# Side-chain replacements in a nanobody against a flavin reductase subunit

The target is the reductase subunit of a flavin-dependent monooxygenase from Streptomyces, or possibly one domain of it. The binder is a 120-residue nanobody, numbered sequentially along its chain. All structures and outcomes here are computed, and none has been tested in the laboratory.

Target sequence: MIVRVTGTDVVIEGGDDLTRLHVATALAPDAATQVLCRARVGRLADDGTVLLDLEALRVRASEWDVPDGWGARWQAMIDFAGRKGWLSADGRSVQAHVEWEG

Starting design: QVQLQESGGGLVQAGGSLRLSCAASGSIIGRSTVGWYRQAPGKQRELVAAIYYPGRIKYANSVKGRFTISRDNAANTVYLQMNSLKPEDTAVYYCNVRLPLFGPFVLDYWGQGTQVTVSS

The predicted pose of the binder on its target:
Amino acid sequence: MIVRVTGTDVVIEGGDDLTRLHVATALAPDAATQVLCRARVGRLADDGTVLLDLEALRVRASEWDVPDGWGARWQAMIDFAGRKGWLSADGRSVQAHVEWEG
Amino acid sequence: QVQLQESGGGLVQAGGSLRLSCAASGSIIGRSTVGWYRQAPGKQRELVAAIYYPGRIKYANSVKGRFTISRDNAANTVYLQMNSLKPEDTAVYYCNVRLPLFGPFVLDYWGQGTQVTVSS
Repeated sequence: MIVRVTGTDVVIEGGDDLTRLHVATALAPDAATQVLCRARVGRLADDGTVLLDLEALRVRASEWDVPDGWGARWQAMIDFAGRKGWLSADGRSVQAHVEWEG
Repeated sequence: QVQLQESGGGLVQAGGSLRLSCAASGSIIGRSTVGWYRQAPGKQRELVAAIYYPGRIKYANSVKGRFTISRDNAANTVYLQMNSLKPEDTAVYYCNVRLPLFGPFVLDYWGQGTQVTVSS
């Protein structure tokens, strides 16, 4: 799954691919932060990664026609991130790498 | 560990062409961001061209219209077609493969480099 931050919104690419999760943008950091915050999808962290809201991602990714068993694979991805220590303390957000394409 | 092997470098006259290849030892190219970087003596390494996974392409302004990046996922190979070469294109060219996974984790592989020398 790729979380694409455009000049106006946040678009999910490859929402069926739950083997990966990262943010991609051609925007500068300040502009990308504004779009993420406005869309309520996430925020840029101090270490240069993004904290992504998991429920916001789940809703947007499942707006597409997803295969049977997607919901279980989604939960397995969250459980894996939890074991690696990539969830926020409240378990509502996940850390993701940012690909700066600009 | 994935290993990257560049080939196709050499000496060429200005206006000439070269094709660089980067072969990966594992099935990673189709899942990754791939790119070519170059470094001339006394300069910092710079991006030449990239395919950002799953397919968005970017070129450095200095090579637009002259260079074409491509890949063959079945052959696990990345290419750089370099046309209309100029002396300022003289550098060591490096293949890079980057695979963002989860959290902060990114697999990042570099080749050993191949010399391109463009004579005037």

CDR3 makes most of the starting contacts. Its L101 and G103 form backbone hydrogen bonds with target L21 and H97, while F102 lies against target T19, R20, L21, M77 and W86. At the base of the loop, R98 forms a salt bridge with target E99. In CDR2, Y53 rests on target I2 and R20, and Y52, R56 and K58 meet the target's C-terminus. In CDR1, R31 makes a backbone hydrogen bond with target R20, despite their like charges.

Each step makes replacements in the template, the best design so far, and is compared with it.

## Step 1: Y52F and P104K

With Y52F in CDR2 and P104K in CDR3, the design ranks higher. F52 lies on target E101 as the tyrosine did, without the hydroxyl. Where the proline rested on target W86 and Q95, the lysine reaches T49 and forms a salt bridge with D47. That charge pair may help, though neither replacement is tested alone. Both enter the template.

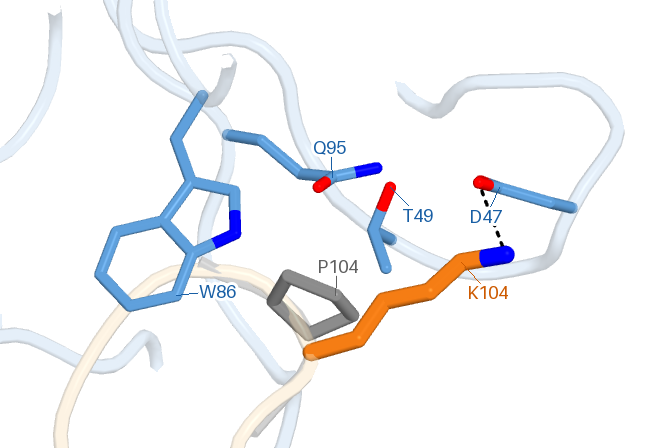
P104K beside target D47, T49, W86 and Q95, with the old side chain gray, the new one orange and target residues blue. The close-ups each come from a single predicted structure, whose polar contacts are dashed; the text counts only contacts that most of the models share.

## Step 2: P54K and V106T

Combining P54K and V106T is predicted to diminish binding sharply. In the template, P54 in CDR2 touches target I2, and V106 in CDR3 touches target H97. Both become more polar and CDR2 loses a rigid proline, but the variant has no reliable pose to show which matters.

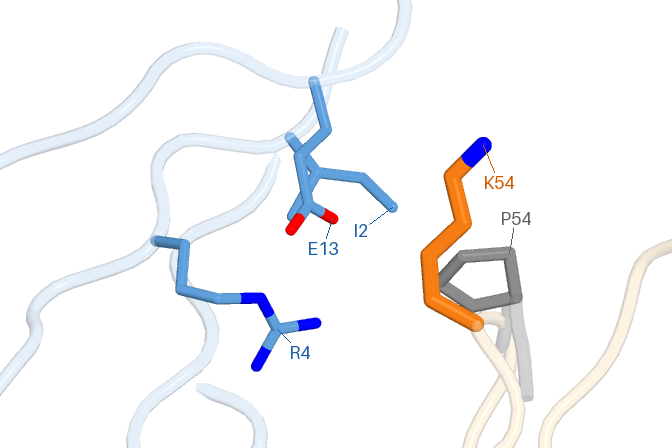
P54K with target I2, R4 and E13.

## Step 3: R98Y and L101E

The CDR3 pair R98Y and L101E ranks far lower. Tyrosine cannot keep the salt bridge to target E99, and glutamate puts a charge where the loop pairs with the backbone of target L21. Either could be costly, but the variant cannot be placed with confidence.

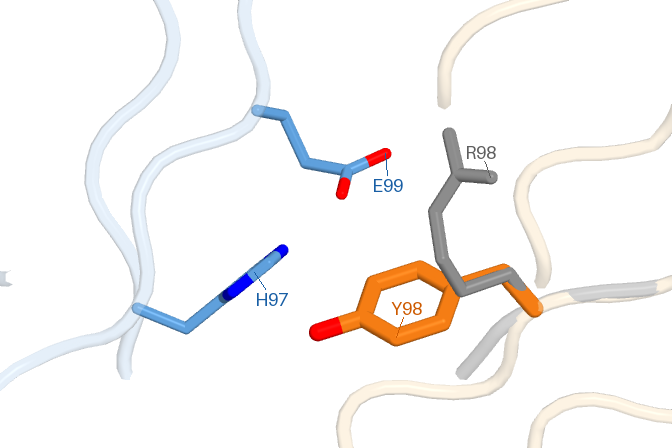
R98Y laid onto the template's pose, with target H97 and E99.

## Step 4: L99D and P100D

After L99D and P100D, the modelled interface deteriorates badly. Binder L99 only grazed target R20, and the aspartate now forms a salt bridge with it. D100 hydrogen-bonds to target H97, but trades the proline's packing on target E99 for a nearby like charge. Binder T33 also loses its hydrogen bond to that glutamate. Repulsion plausibly outweighs the new bonds.

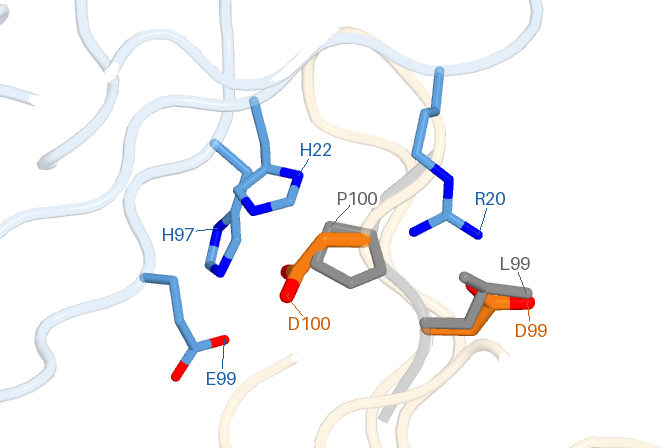
P100D and L99D with target R20, H22, H97 and E99.

## Step 5: G103A

G103A, near the tip of CDR3, is predicted to boost binding. The added methyl group rests on target W86. The backbone keeps its hydrogen bond to target H97 and exchanges one with Q95 for one with L21. Binder F102 gains target F80 and A81 while leaving T19, and K104 moves off target D47 and T49.

Alanine probably fills a small gap and steadies the loop, since it is less flexible than glycine. It joins the template.

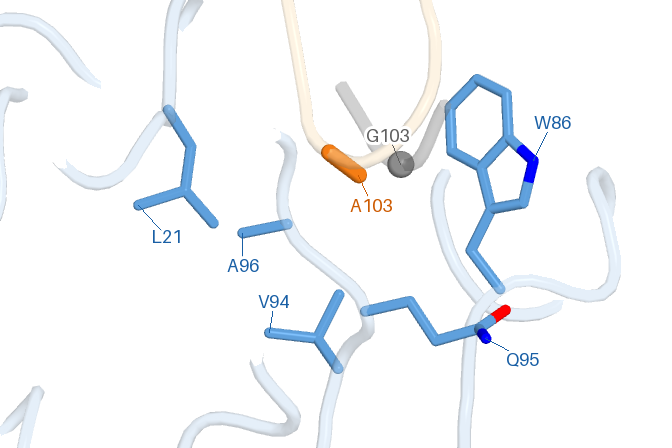
G103A with target L21, W86, V94, Q95 and A96.

## Step 6: P100K and L101R

The predicted effect of P100K and L101R is strongly negative. Both positions keep their backbone hydrogen bonds, but K100 lacks the proline's contact with target H97, and binder F105 leaves target W86. Two new positive charges near target R20 may be unwelcome, although the contacts do not establish this.

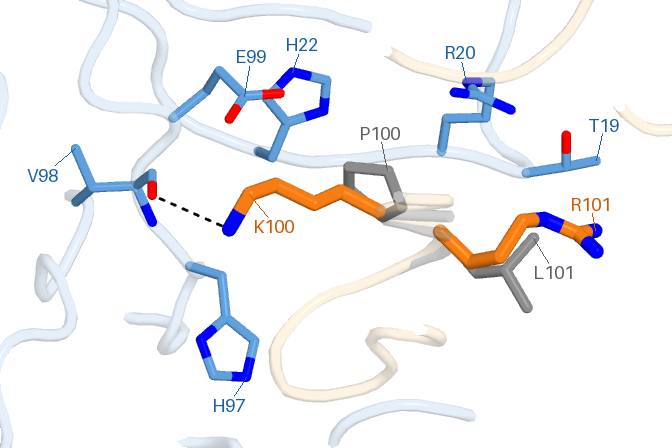
P100K and L101R with target T19, R20, H22, H97, V98 and E99.

## Step 7: P100W, K104L and F105E

The modelled interface improves with P100W, K104L and F105E. The tryptophan keeps the proline's contacts with target H22, H97 and E99, extends to V98 and hydrogen-bonds to E99. The leucine adds target T49, A96 and H97 to the lysine's W86 and Q95, with a backbone hydrogen bond to H97. E105 lies on target W86, as the phenylalanine did.

Broader packing may explain the gain, which comes despite binder R98 losing its salt bridge. The contributions cannot be separated, and all three replacements are carried forward.

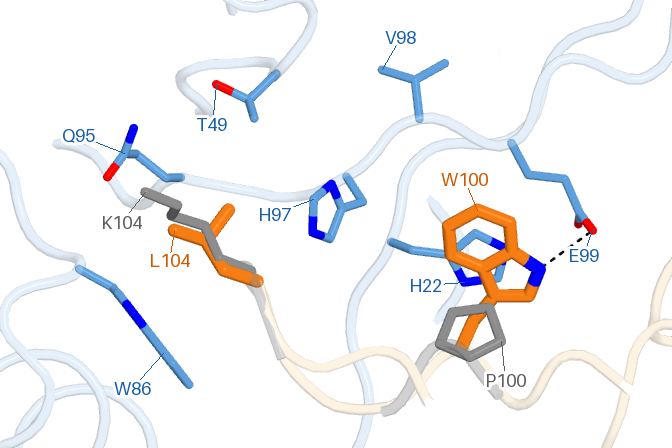
P100W and K104L with target H22, T49, W86, Q95, H97, V98 and E99.

## Step 8: Y53L and L99I

Y53L together with L99I ranks lower. L53 stays on target I2 and gains a backbone hydrogen bond to R4, but loses the tyrosine's contact with R20. Binder position 99 remains at the fringe of the interface. The missing ring is the likelier cause, as aromatic faces pack well against arginine.

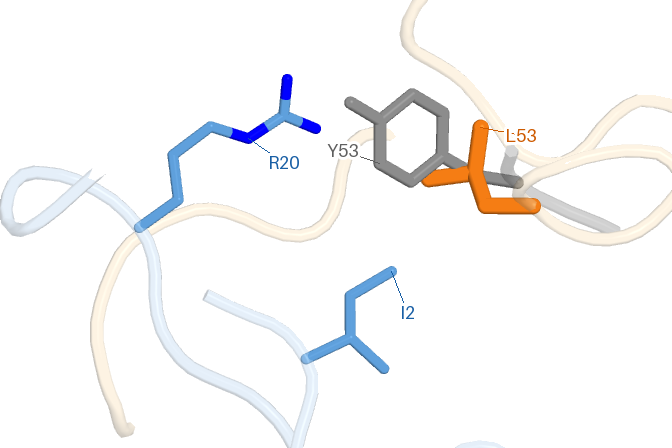
Y53L with target I2 and R20.

## Step 9: P54G, F102E and A103V

P54G, F102E and A103V are predicted to diminish binding greatly, and no dependable pose emerges. In the template, P54 only brushes the target, whereas F102 nestles among target L21, M77, F80, A81 and W86. Such nonpolar surroundings should suit glutamate poorly, but the larger residue at 103 or a looser CDR2 could also contribute.

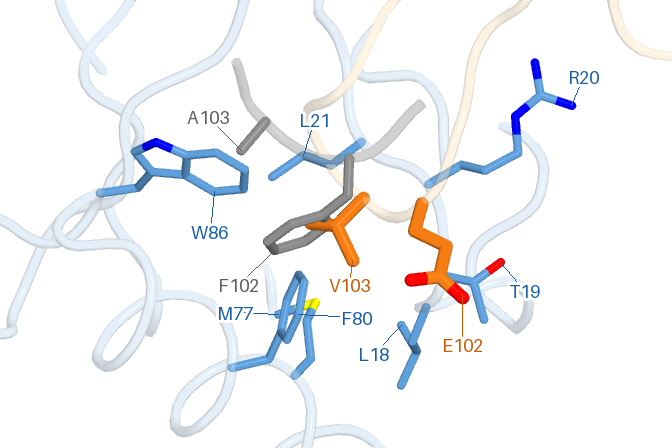
A103V and F102E laid onto the template's pose, with target L18, T19, R20, L21, M77, F80 and W86.

## Step 10: R31T and L104P

For R31T with L104P, the predicted effect is negative. T31 keeps the backbone hydrogen bond to target R20 and removes the like charge. Proline at 104 retains target W86 and Q95 but gives up the leucine's packing on T49, A96 and H97. That smaller footprint may cost more than any relief of repulsion returns.

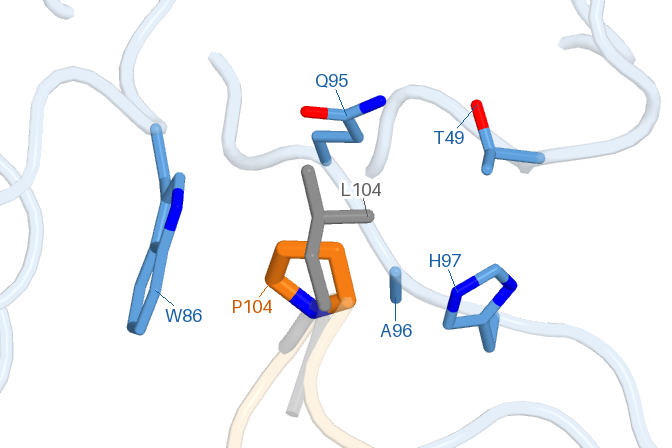
L104P with target T49, W86, Q95, A96 and H97.

## Step 11: A103V

On its own, A103V ranks far lower. Valine preserves the backbone bonds to target L21 and H97 and the contact with W86, and even reaches V94. Its neighbor, binder L104, loses target T49. These modest changes do not account for so large a drop, though a branched side chain may strain a snug site.

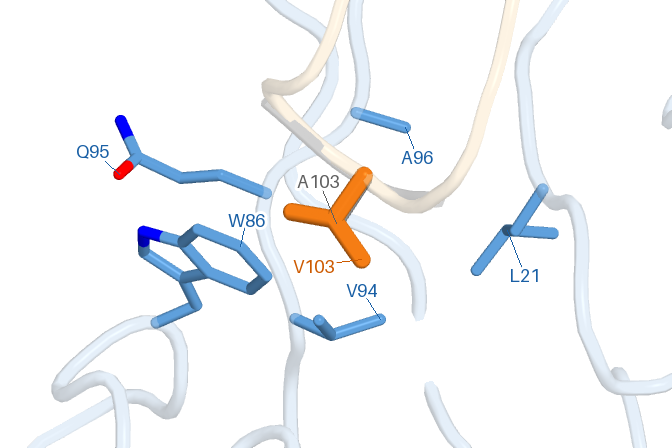
A103V with target L21, W86, V94, Q95 and A96.

## Step 12: R31W, F102M and A103Y

With R31W, F102M and A103Y, the modelled interface deteriorates severely. W31 spreads over target M1, I2, R20 and H22, but CDR3 rearranges. Y103 leaves target W86 and H97 for T19, A76, M77 and F80, taking over part of the phenylalanine's site, while M102 hardly reaches the target. Binder L101 loses its backbone bond to target L21. The tyrosine seems to find room only by displacing the loop.

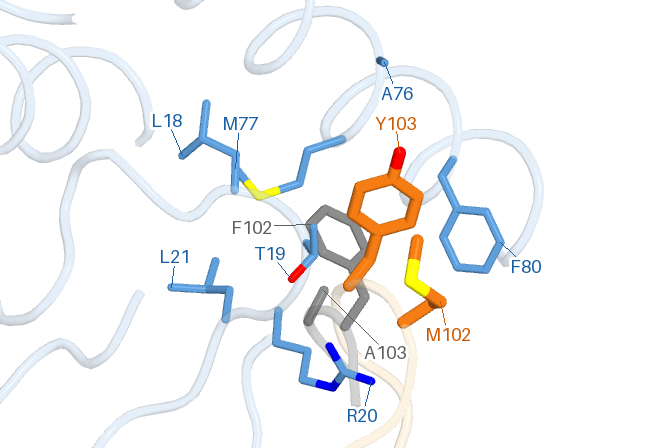
A103Y and F102M with target L18, T19, R20, L21, A76, M77 and F80, the old binder laid onto the new pose.

## Step 13: W100H

W100H leaves predicted binding about the same. Histidine keeps the backbone bond to target R20, the packing on H22 and E99, and the hydrogen bond to E99. It loses target H97 and V98, while binder R98 regains its salt bridge to target E99. A smaller ring that can donate a hydrogen bond apparently suffices. The template keeps tryptophan.

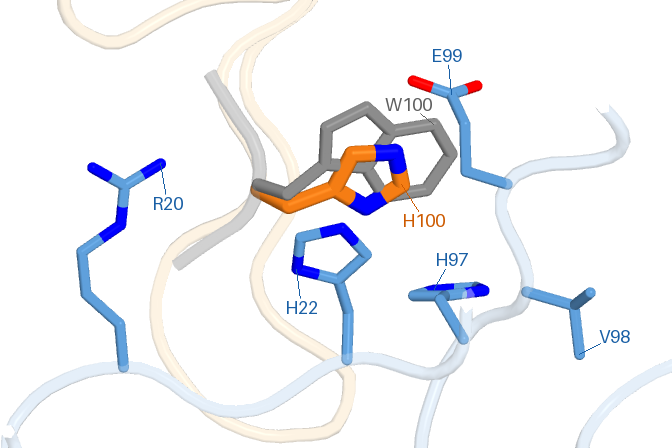
W100H with target R20, H22, H97, V98 and E99.

## Step 14: R31E, F52K and L101Q

The combination of R31E, F52K and L101Q ranks much lower. E31 turns the repulsion with target R20 into a salt bridge. K52 touches target E99 and E101 as the phenylalanine did, without forming a salt bridge, and Q101 keeps the backbone bond to target L21. The contacts leave the drop unexplained, and show that a new charge pair does not guarantee a predicted gain.

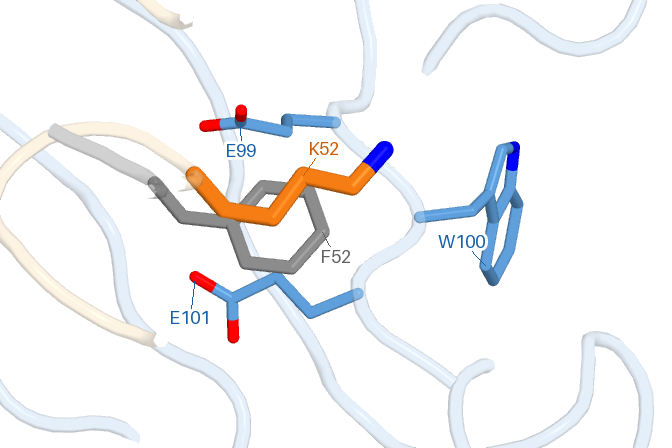
F52K with target E99, W100 and E101.

## Step 15: F52M, Y53L and A103P

F52M, Y53L and A103P have a strongly negative predicted effect, leaving the pose uncertain. CDR2 loses the rings that covered target E99 and E101 on one side and I2 and R20 on the other. Proline also lacks an amide hydrogen and restricts the backbone, which could disrupt the pairing of binder position 103 with target L21 and H97.

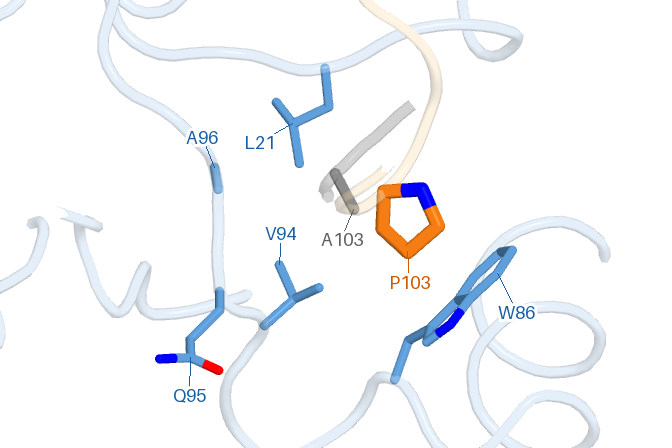
A103P with target L21, W86, V94, Q95 and A96.

## Step 16: Y53D

Y53D is predicted to diminish binding. The tyrosine covered target I2 and R20, whereas the short aspartate only skims I2 and R4 and forms no salt bridge with either arginine. Binder R31 gains a salt bridge to target D17, and L104 loses target T49. As with leucine at this position, the result suggests that the ring's packing is useful.

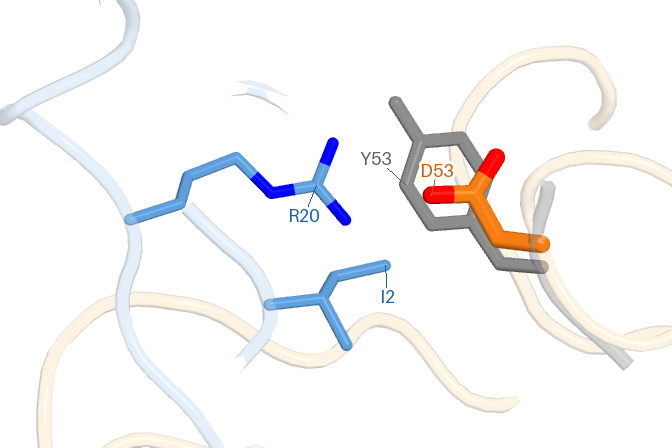
Y53D with target I2 and R20.

## Step 17: T33H and W100D

T33H in CDR1, paired with W100D, makes the modelled interface deteriorate markedly. H33 touches target E99 but lacks the threonine's hydrogen bond. D100 stays on target H22 and hydrogen-bonds to H97, yet loses the tryptophan's wider packing and brings a like charge near E99. Binder L104 also lets go of target H97. As in step 4, an acid here probably conflicts with the target's glutamate.

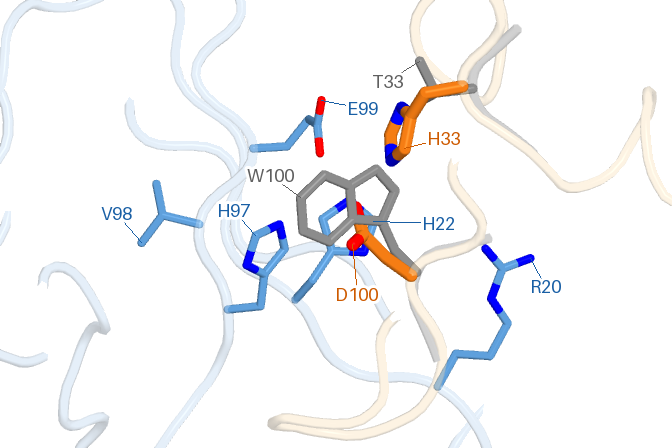
W100D and T33H with target R20, H22, H97, V98 and E99.

## Step 18: A103W

The single replacement A103W ranks far below the template. Tryptophan contacts target L21, M77, F80, A81, W86 and V94, but forfeits the alanine's backbone bonds to L21 and H97. Binder L101 also loses its bond to target L21, although E105 gains a salt bridge to target K84. The bulky ring appears to pry the loop away from the target's backbone.

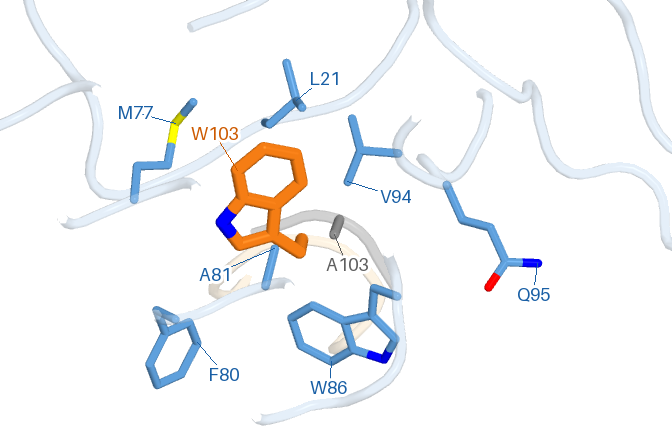
A103W with target L21, M77, F80, A81, W86, V94 and Q95.

## Step 19: F52Y, W100P and A103G

F52Y, W100P and A103G, which restore three starting residues, are predicted to diminish binding substantially. Y52 keeps target E101 but leaves E99. P100 lacks the contact with target V98 and the hydrogen bond to E99, and binder T33 loses that glutamate too. G103 gives up target W86 and the backbone bond to L21. This agrees with step 5, though glycine may not be the only cause.

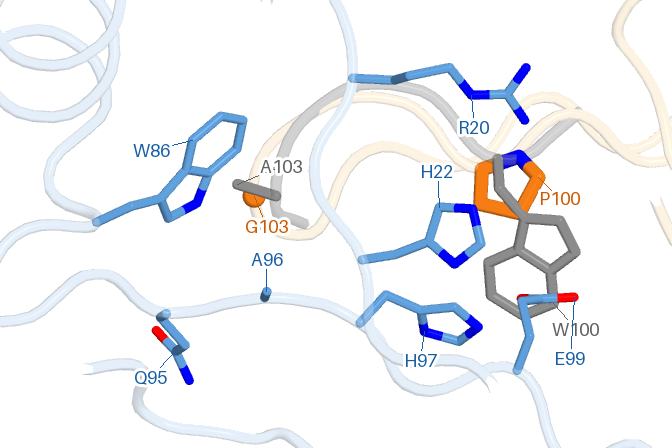
W100P and A103G with target R20, H22, W86, Q95, A96, H97 and E99.

## The final design

The best design is the template from step 7, carrying Y52F, P100W, G103A, P104L and F105E relative to the start. It ranks far higher than the starting design, and its interface is predicted with confidence.

Final design: QVQLQESGGGLVQAGGSLRLSCAASGSIIGRSTVGWYRQAPGKQRELVAAIFYPGRIKYANSVKGRFTISRDNAANTVYLQMNSLKPEDTAVYYCNVRLWLFALEVLDYWGQGTQVTVSS

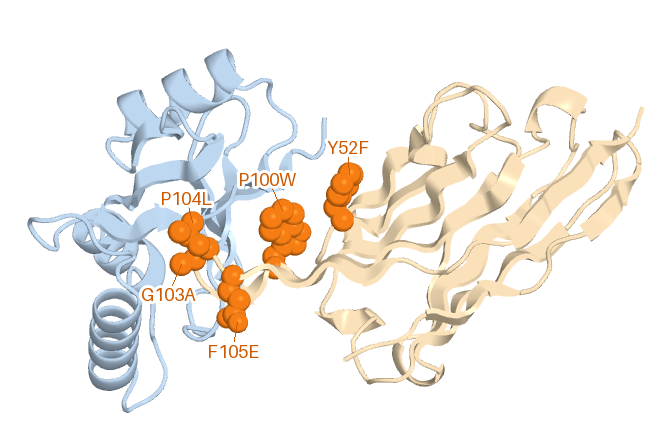
The final complex, with the target pale blue, the binder pale orange and the side chains that differ from the start as orange spheres.

## What this target wants from a binder

The predictions favor a CDR3 whose backbone bonds to target L21 and H97, with a small side chain at binder position 103. Alanine outranks glycine, valine and tryptophan there in direct comparisons, the clearest preference seen.

Around it, the favored designs have phenylalanine at 102 in the target's nonpolar patch of L21, M77, F80, A81 and W86, and leucine at 104 across target T49, W86 and Q95 to H97. These two assignments are less certain because they are only changed alongside other residues. At binder position 100, tryptophan and histidine do about equally well, each lying on target H22 and hydrogen-bonding to E99. Outside CDR3, the predictions favor tyrosine at 53 against target I2 and R20. The best design also keeps T33 and F52 on target E99, and R56 and K58 at the target's C-terminus.

The predictions argue against branching or bulk at binder position 103 and against losing the ring at 53. On weaker evidence from combined replacements, they also disfavor charge at 100 to 102 and polar residues at 101. New salt bridges and extra packing often appear in lower-ranking designs, so they seem a poor trade for a well-seated CDR3 backbone.